Designing a minibinder against an Acidithiobacillus universal stress family protein

The surface that the binder covers on this Acidithiobacillus universal stress family protein is a largely hydrophobic patch, centered on the edge of a beta strand and bordered by loops and helices.

The target sequence is: MFNQILLAADGSDASAAAVATAIGLAREQRAQLLVVHVVDVYAMYFATPESIDFLVAAGEGILKAVQDQALQSGVVAHTKLLQSDVGGRHISELIIDESNAWPADLVIIGSHGRRGLNHFLIGSVAEGVCQRARTPVLLSR

The 74-residue starting design is: SIVKIIAIIVKPDGSTQIEEVEVPTGYKNTILVEPLKDDYKLLVYIDKDGNLVVKVVDKDNKEVKAKIKIRRLN

The predicted pose of the binder on its target:
């Protein structure tokens, strides 16, 4: 059913549940797994090359940890670091652009937050992904 | 597990819109959000009692009237 699963990861506890779900589903479906992380330099008032390098290194660490976890379950995960720009695209737009370009047939993302989705509180990034997605989105809590 | 869901959506003008999707189920602590035509969305999740819940919401995430039919594909 699913062949190309995109997982958005941020290293949080909510993201950890989404990571486990994505790896399990990718193994079950024998799907390709692409893990993305967004470095949000747009949130910085004053960005230096050193502060950007630090965020990039942290993001690469998150992706490597997920890739290693996937491999322990027999899943080869591809990774891609996405970086926001000063032009102001939202994190959810970057995730959706990647899901359309790869392409994904499922997007998985963690969903803790204070925005409503019927009876559920989800994060603003997750809400933005659900509003823009052309694929099913699996919200993991 | 993968199920086929047929949603018969009752629009405000009284007409119906039929959507057919195949979705994964059985993942605890998840909510599946499937985009449908005309900015409707299908929500699929397991409630606290273990029941499979399927709803249709509009672009503002407000529940709309729909008849739901569920069929296992295996």
């Amino acid at each position: 059913m699913f062949n190309q699963i995109l997982l958005a990861a941020d290293g949080s506890d909510a993201s950890a549940a989404a990571v486990a779900t994505a790896i399990g589903l990718a193994r079950e479906q024998r799907a390709q797994l692409l893990v993305v992380h967004v470095v949000d330099v747009y949130a910085m008032y004053f960005a230096t090359p050193e502060s950007i390098d630090f965020l990039v290194a942290a993001g690469e660490g998150i992706l490597k940890a997920v890739q290693d976890q996937a491999l322990q379950s027999g899943v080869v995960a591809h990774t891609k670091l996405l970086q926001s720009d000063v032009g102001g695209r939202h994190i959810s737009e970057l995730i959706i652009d990647e899901s359309n370009a790869w392409p994904a047939d499922l997007v998985i993302i963690g969903s803790h937050g204070r925005r409503g989705l019927n009876h559920f509180l989800i994060g603003s990034v997750a809400e933005g992904v659900c509003q823009r997605a052309r694929t099913p989105v699996l919200l993991s809590r | 597990s993968i199920v086929k869901i047929i949603a018969i959506i009752v629009k405000p003008d009284g007409s119906t819109q039929i959507e057919e999707v195949e979705v994964p189920t059985g993942y605890k602590n998840t909510i599946l959000v499937e985009p449908l035509k005309d900015d409707y969305k299908l929500l699929v999740y397991i409630d606290k009692d273990g029941n499979l819940v399927v709803k249709v919401v509009d672009k503002d995430n407000k529940e709309v009237k729909a008849k739901i039919k569920i069929r296992r594909l295996n």

The binder's third strand pairs with the target's edge strand, with backbone hydrogen bonds from binder Asn29, Ile31 and Val33 to target Arg141, Leu139 and Val137, respectively. All structures and outcomes here are computed, and none has been measured. Each round makes replacements in the best design so far and is judged against it.

Round 1 makes I31H and L32A, which are predicted to destabilize the complex greatly. Binder Ile31 lies against target Phe120 and Leu139, and binder Leu32 against target Leu138. Histidine is more polar and alanine much shorter, so either could weaken this hydrophobic contact. The variant has no reliable placement on the target and is set aside.

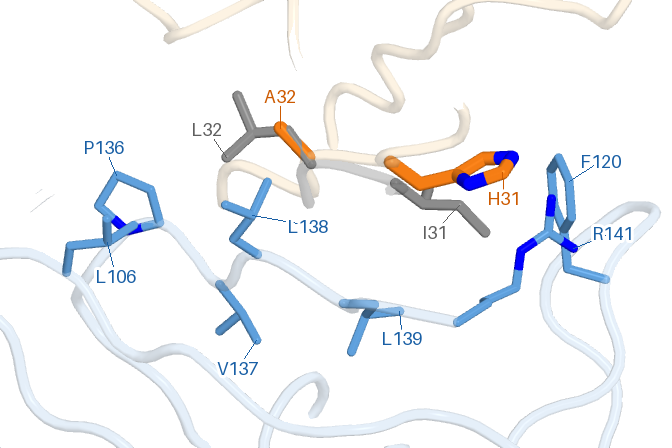
I31H and L32A overlaid on the earlier pose near target Phe120, Leu138 and Leu139, with old side chains gray, new ones orange and target residues blue. The close-ups each come from a single predicted structure, whose polar contacts are dashed; the text goes by what most predictions agree on, which may be fewer bonds.

Round 2 tries I2V and K41R, and the variant is predicted to bind much more weakly. Binder Ile2 only grazes target Met1, and binder Lys41 brushes target Leu117, Cys130 and Gln131. Such light contacts do not explain why two conservative changes leave no dependable binding pose.

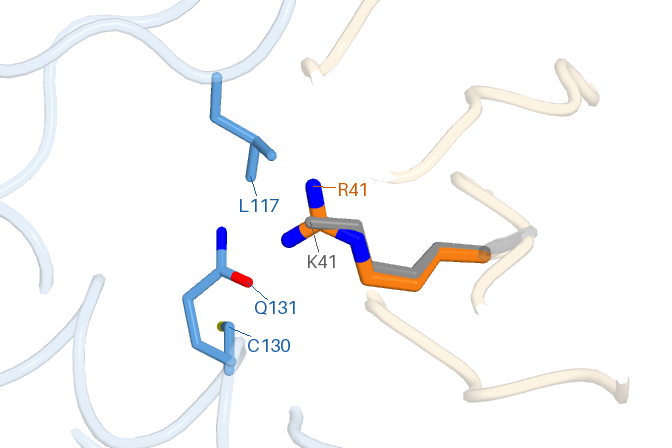
K41R overlaid on the earlier pose near target Leu117, Cys130 and Gln131.

In round 3, I31N and P35I are expected to hurt badly. Asparagine brings a polar amide to the nonpolar site at target Phe120 and Leu139, while isoleucine removes the rigid proline ring resting on target Arg134 and Thr135. Either might account for the loss of a well-defined complex.

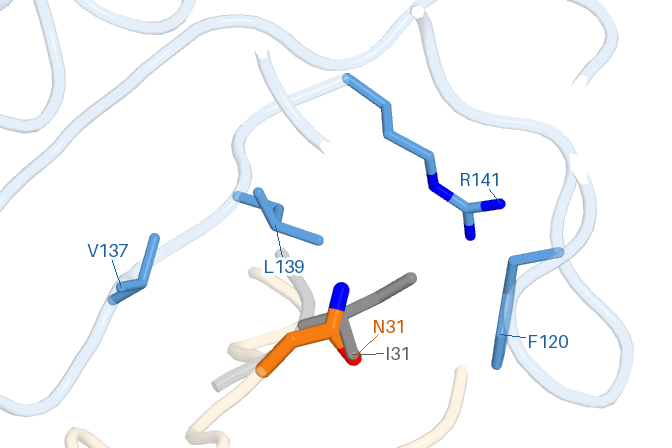
I31N overlaid on the earlier pose near target Phe120 and Leu139.

Round 4 pairs L32Y with V33S, a combination predicted to be strongly deleterious. Binder Val33 covers target Cys130 and Leu139, and serine offers less nonpolar surface and favors strands less. Tyrosine adds bulk where leucine meets target Leu138. With no trustworthy pose, their effects cannot be separated.

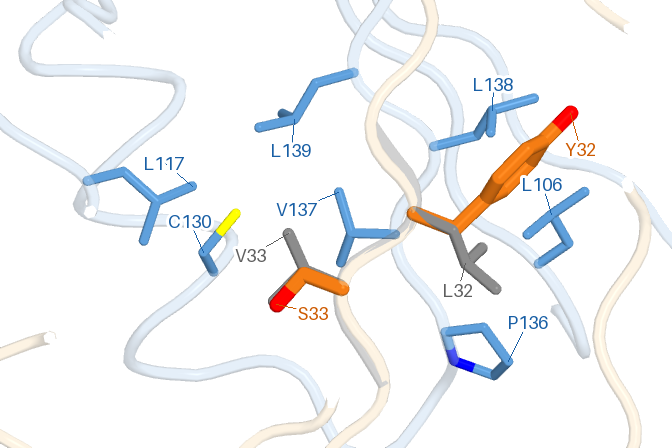
L32Y and V33S overlaid on the earlier pose near target Cys130, Leu138 and Leu139.

With I31H and V33L, round 5 is predicted to bind far more weakly. Both original binder side chains touch target Leu139, and both are beta-branched, a shape well suited to strands. Leucine stays hydrophobic but loses that branching, and histidine again adds polarity. No convincing pose emerges.

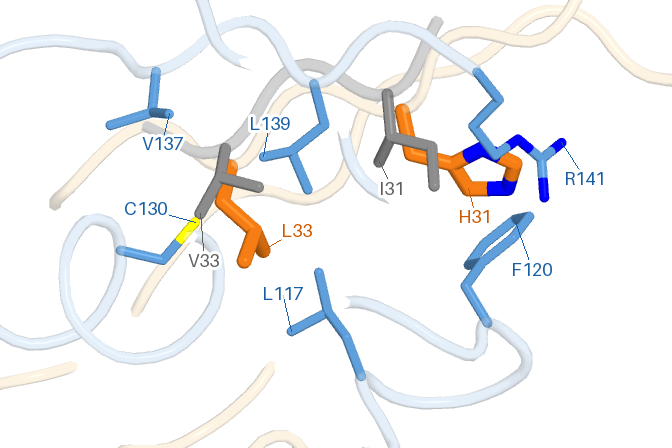
I31H and V33L overlaid on the earlier pose near target Phe120, Cys130 and Leu139.

Round 6 introduces T30V and L32W, which together are predicted to be neutral. Binder Val30 keeps the threonine's contact with target Leu138 but loses target Ser140. Binder Trp32 spreads beyond target Leu138 to Phe2, Leu106 and Pro136, suggesting room for a large nonpolar ring. Small shifts elsewhere include a new hydrogen bond from binder Asn61 to the backbone of target Gly116. The added contact brings no clear gain, so the starting design stays.

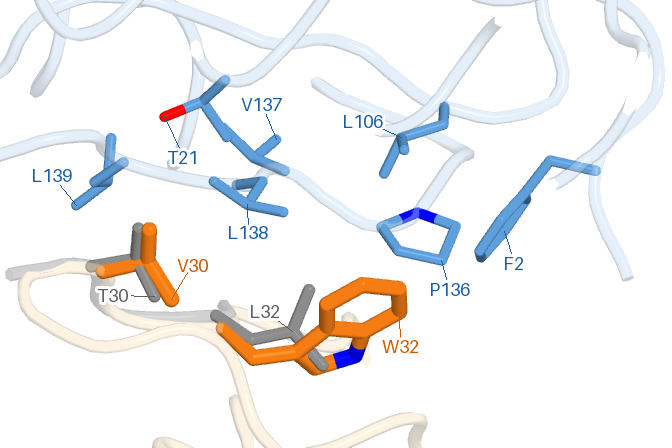
T30V and L32W near target Phe2, Leu106, Pro136 and Leu138.

E22L and N29L, in round 7, are predicted to destabilize the complex severely, leaving its arrangement uncertain. Binder Glu22 has no steady target contact, and binder Asn29 bonds to target Arg141 through its backbone. Leucine could make that same bond, but may suit the shape of this loop less well than asparagine.

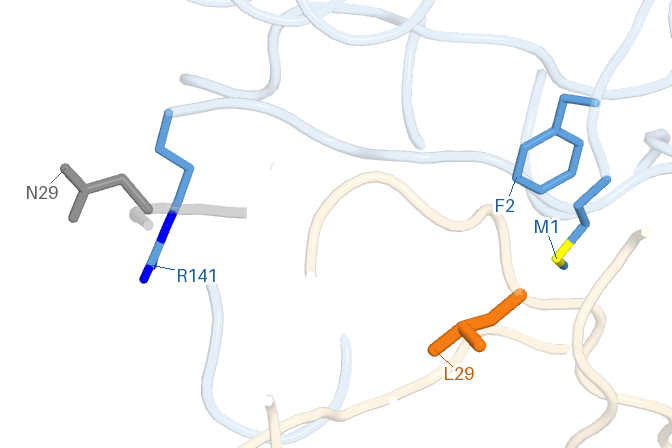
N29L overlaid on the earlier pose near target Arg141.

Round 8 makes L32E and Y45R, which are expected to hurt. The binder adopts a different pose: its Glu32 meets target Leu139 instead of Leu138, and its Arg45 leaves the tyrosine's partner, target Phe120, and only skims Phe2 and Pro136. Putting charges at two nonpolar contacts plausibly disfavors the original arrangement.

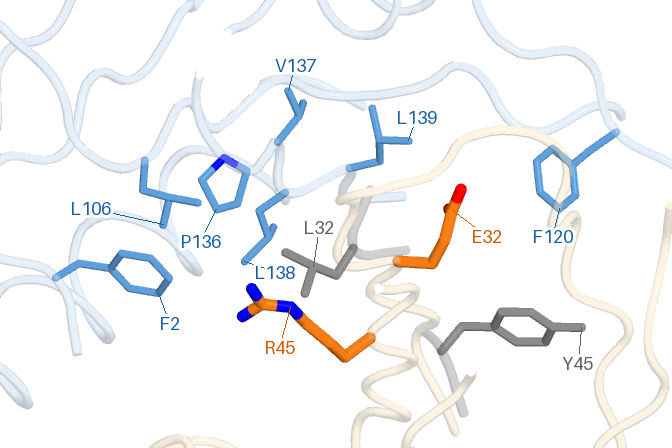
L32E and Y45R near target Phe2, Phe120, Pro136, Leu138 and Leu139.

Round 9 combines S1K, I31F and V33Q, and much weaker binding is predicted, without a credible pose. Binder Ser1 has only a glancing contact with target Glu28. The likelier causes lie beside target Leu139, where phenylalanine may fit poorly in place of isoleucine and glutamine replaces a compact valine with a long polar side chain.

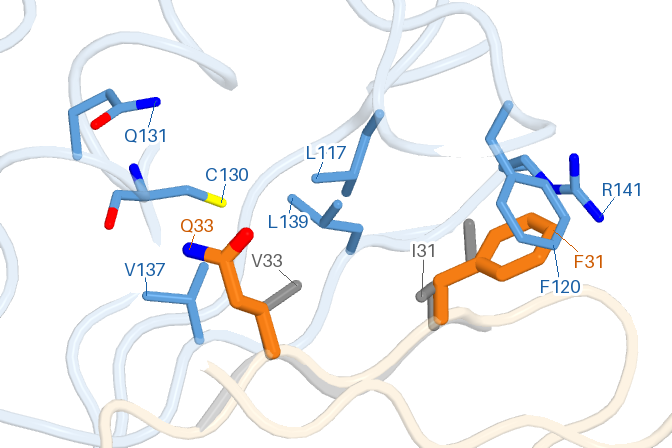
I31F and V33Q overlaid on the earlier pose near target Phe120, Cys130 and Leu139.

In round 10, Y27F and L32E are predicted to be highly deleterious. Binder Tyr27 rests against target Leu25 and hydrogen bonds to target Glu28. Phenylalanine keeps the ring but drops the hydroxyl, while glutamate again brings charge toward target Leu138. The complex is too poorly defined to show which matters more.

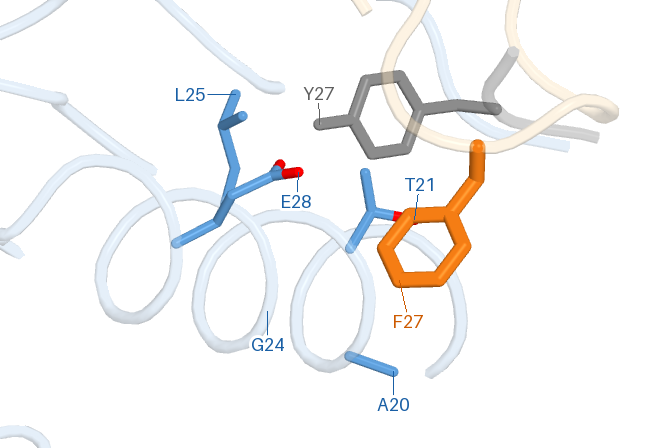
Y27F overlaid on the earlier pose near target Leu25 and Glu28.

Round 11 tests L32K and K55E, which are expected to hurt greatly. Lysine puts a positive charge at the contact with target Leu138, and glutamate cannot donate the hydrogen bond that binder Lys55 makes to target Asn118. No reliable pose remains, and both signs of charge at binder position 32 have now accompanied predicted losses.

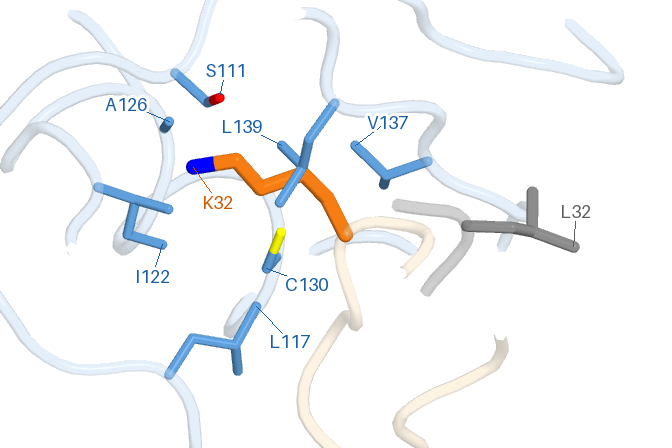
L32K overlaid on the earlier pose near target Cys130, Val137 and Leu139.

The round 12 replacements, I2V and L43P, are predicted to destabilize the complex sharply. Binder Leu43 reaches target Leu117 and Asn118 from the fourth strand. Proline lacks a backbone NH and could disrupt that strand, although I2V also appeared in round 2, where the pose was likewise unresolved.

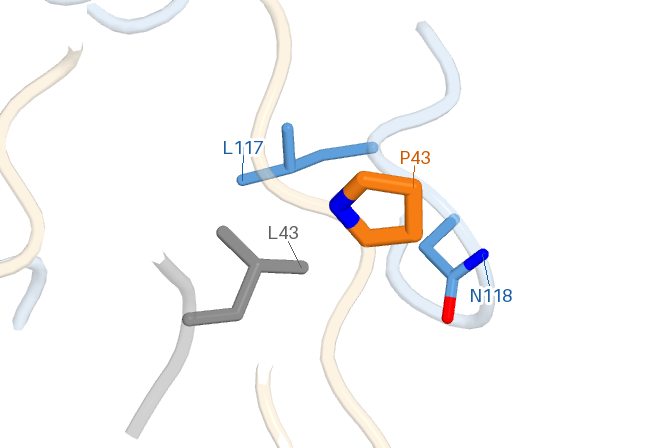
L43P overlaid on the earlier pose near target Leu117 and Asn118.

Round 13 brings together P24K, P35V and L43M, and the design is predicted to bind far more weakly. The binder loses the proline against target Phe2 and the one against target Arg134 and Thr135, and gains a more flexible side chain beside target Leu117. Reduced rigidity may be why it has no settled placement.

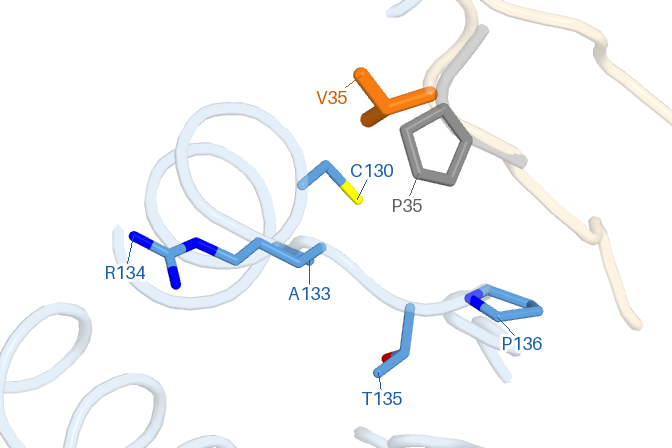
P35V overlaid on the earlier pose near target Arg134 and Thr135.

For round 14, I31W and K55L are predicted to be very deleterious, with no dependable pose. Tryptophan may be too bulky for the isoleucine's site at target Phe120 and Leu139, and leucine gives up the side-chain hydrogen bond to target Asn118. None of the variants so far is carried forward.

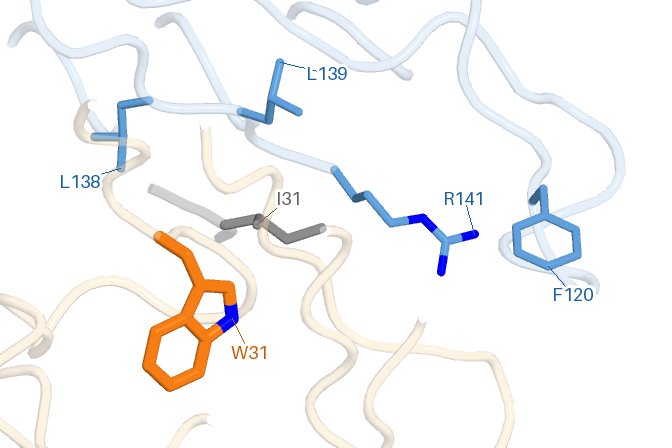
I31W near target Phe120, Leu139 and Arg141.

Round 15 makes S1M and Y27W, which are predicted to stabilize the complex. Binder Trp27 keeps the contact with target Leu25 and extends to target Leu138, while the hydrogen bond to target Glu28 disappears. Binder Met1 makes no steady contact, and binder Leu43 loses touch with target Asn118. A larger ring bridging two leucines is the likely benefit, though it is not tested alone. Both replacements enter the best design so far.

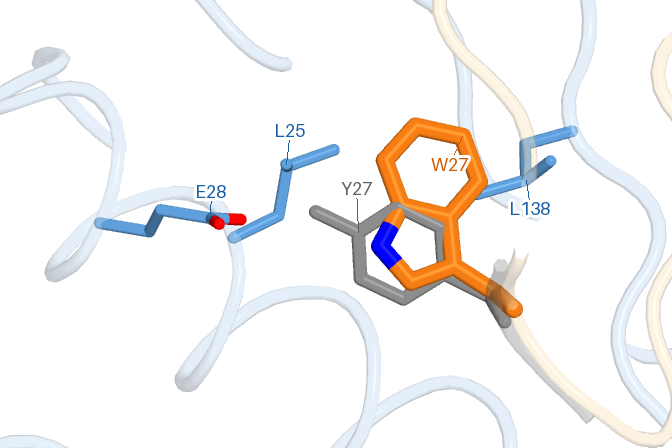
Y27W near target Leu25, Glu28 and Leu138.

Round 16 adds L32E, L43F and N61D, which are expected to hurt severely and leave the pose undetermined. Glutamate again replaces the leucine against target Leu138, while the other two changes alter the size and charge of binder side chains touching target Leu117. Every variant with L32E has fared worse, making it a suspect. The round 15 design stays.

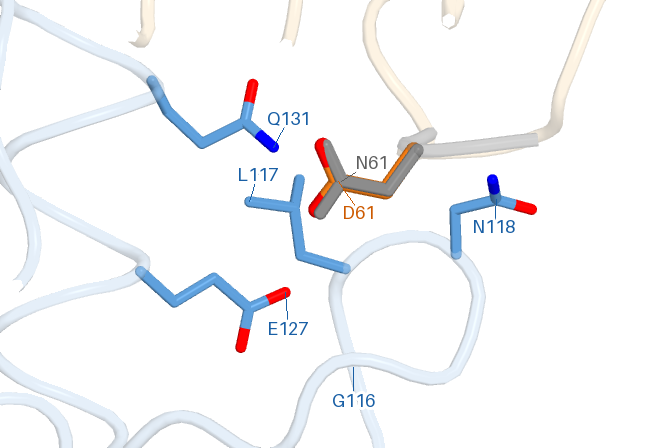
N61D overlaid on the earlier pose near target Leu117, Asn118 and Glu127.

With P24V and L32S in round 17, the binder is predicted to bind much more weakly. In the best design so far, binder Pro24 touches target Met1 and Phe2. Valine keeps that position nonpolar, whereas serine is too small and polar to cover target Leu138 as leucine does, which may be the greater cost. The variant has no clear pose and is dropped.

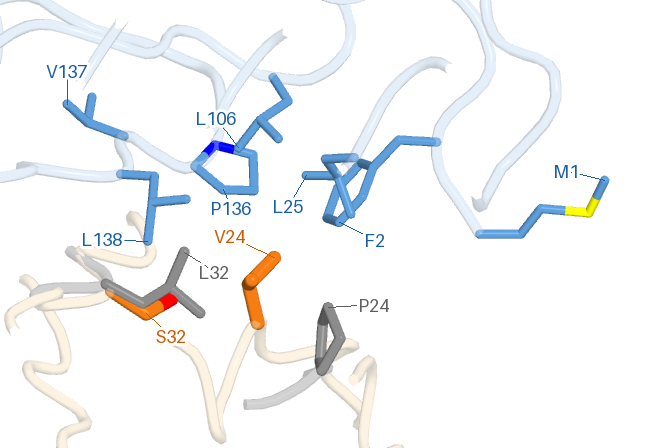
P24V and L32S near target Met1, Phe2 and Leu138.

Round 18 tries N61D and I70V, and the pair is predicted to be beneficial. Binder Asp61 touches target Leu117 just as asparagine does, and binder position 70 has no steady contact before or after. Binder Leu43 regains target Asn118, but these contacts hardly explain the gain. N61D alone is thus unlikely to account for round 16. Both replacements are kept.

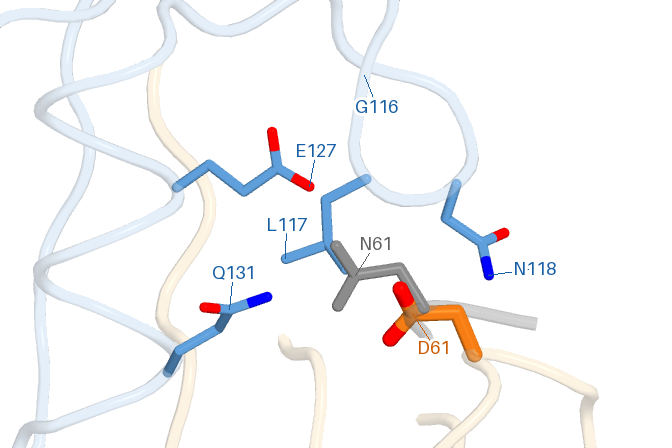
N61D near target Leu117, Asn118 and Glu127.

In round 19, I18E, P24T and K28P yield a design predicted to bind more tightly. Binder Pro24, by now touching target Phe2, Leu25 and Leu106, gives way to a threonine that keeps Phe2 and hydrogen bonds to the backbone of target Met1. Binder positions 18 and 28 have no steady contact before or after, though proline may stiffen the loop. Elsewhere, the backbone of binder Lys59 bonds to target Gln131, and binder Asp61 gains hydrogen bonds to target Gln131 and the Asn118 backbone. The credit cannot be divided, and all three replacements are kept.

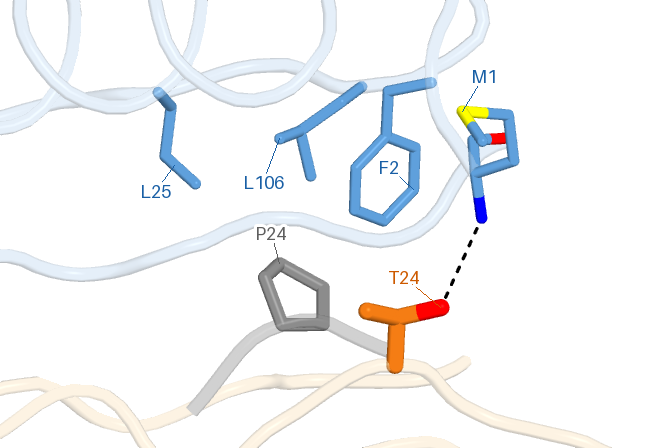
P24T near target Met1, Phe2, Leu25 and Leu106.

The round 19 design is the best overall. It carries S1M, I18E, P24T, Y27W, K28P, N61D and I70V, has a confidently modelled interface, and is predicted to bind far more tightly than the starting design.

Its sequence is: MIVKIIAIIVKPDGSTQEEEVEVTTGWPNTILVEPLKDDYKLLVYIDKDGNLVVKVVDKDDKEVKAKIKVRRLN

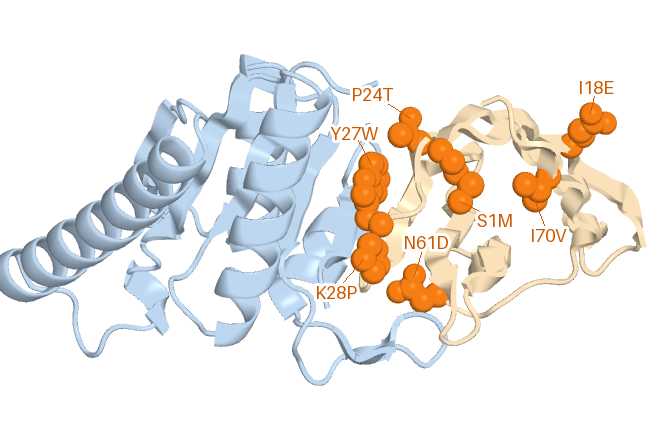
The whole final complex, with the target pale blue, the binder pale orange and side chains that differ from the start as orange spheres.

For this target, the predictions favor a binder strand paired with target Val137, Leu139 and Arg141. Compact, beta-branched Ile31 and Val33 in the binder cover target Phe120, Cys130 and Leu139. Binder position 32 suits a sizable nonpolar side chain against target Leu138, either leucine or, alongside T30V, tryptophan. Binder Asn29 and Pro35 flank this segment, while binder Leu43 and Tyr45 cover target Leu117 and Phe120.

Around that core, the favored designs have tryptophan at binder position 27, spanning target Leu25 and Leu138, threonine at 24, bonding to the backbone of target Met1, and aspartate at 61, bonding to target Gln131 despite the nearby like charge of target Glu127. The predictions argue against polar or aromatic residues at binder position 31, replacing Val33, small or charged residues at 32, and proline at 43. Because every round changes several residues, these preferences are inferred from combinations.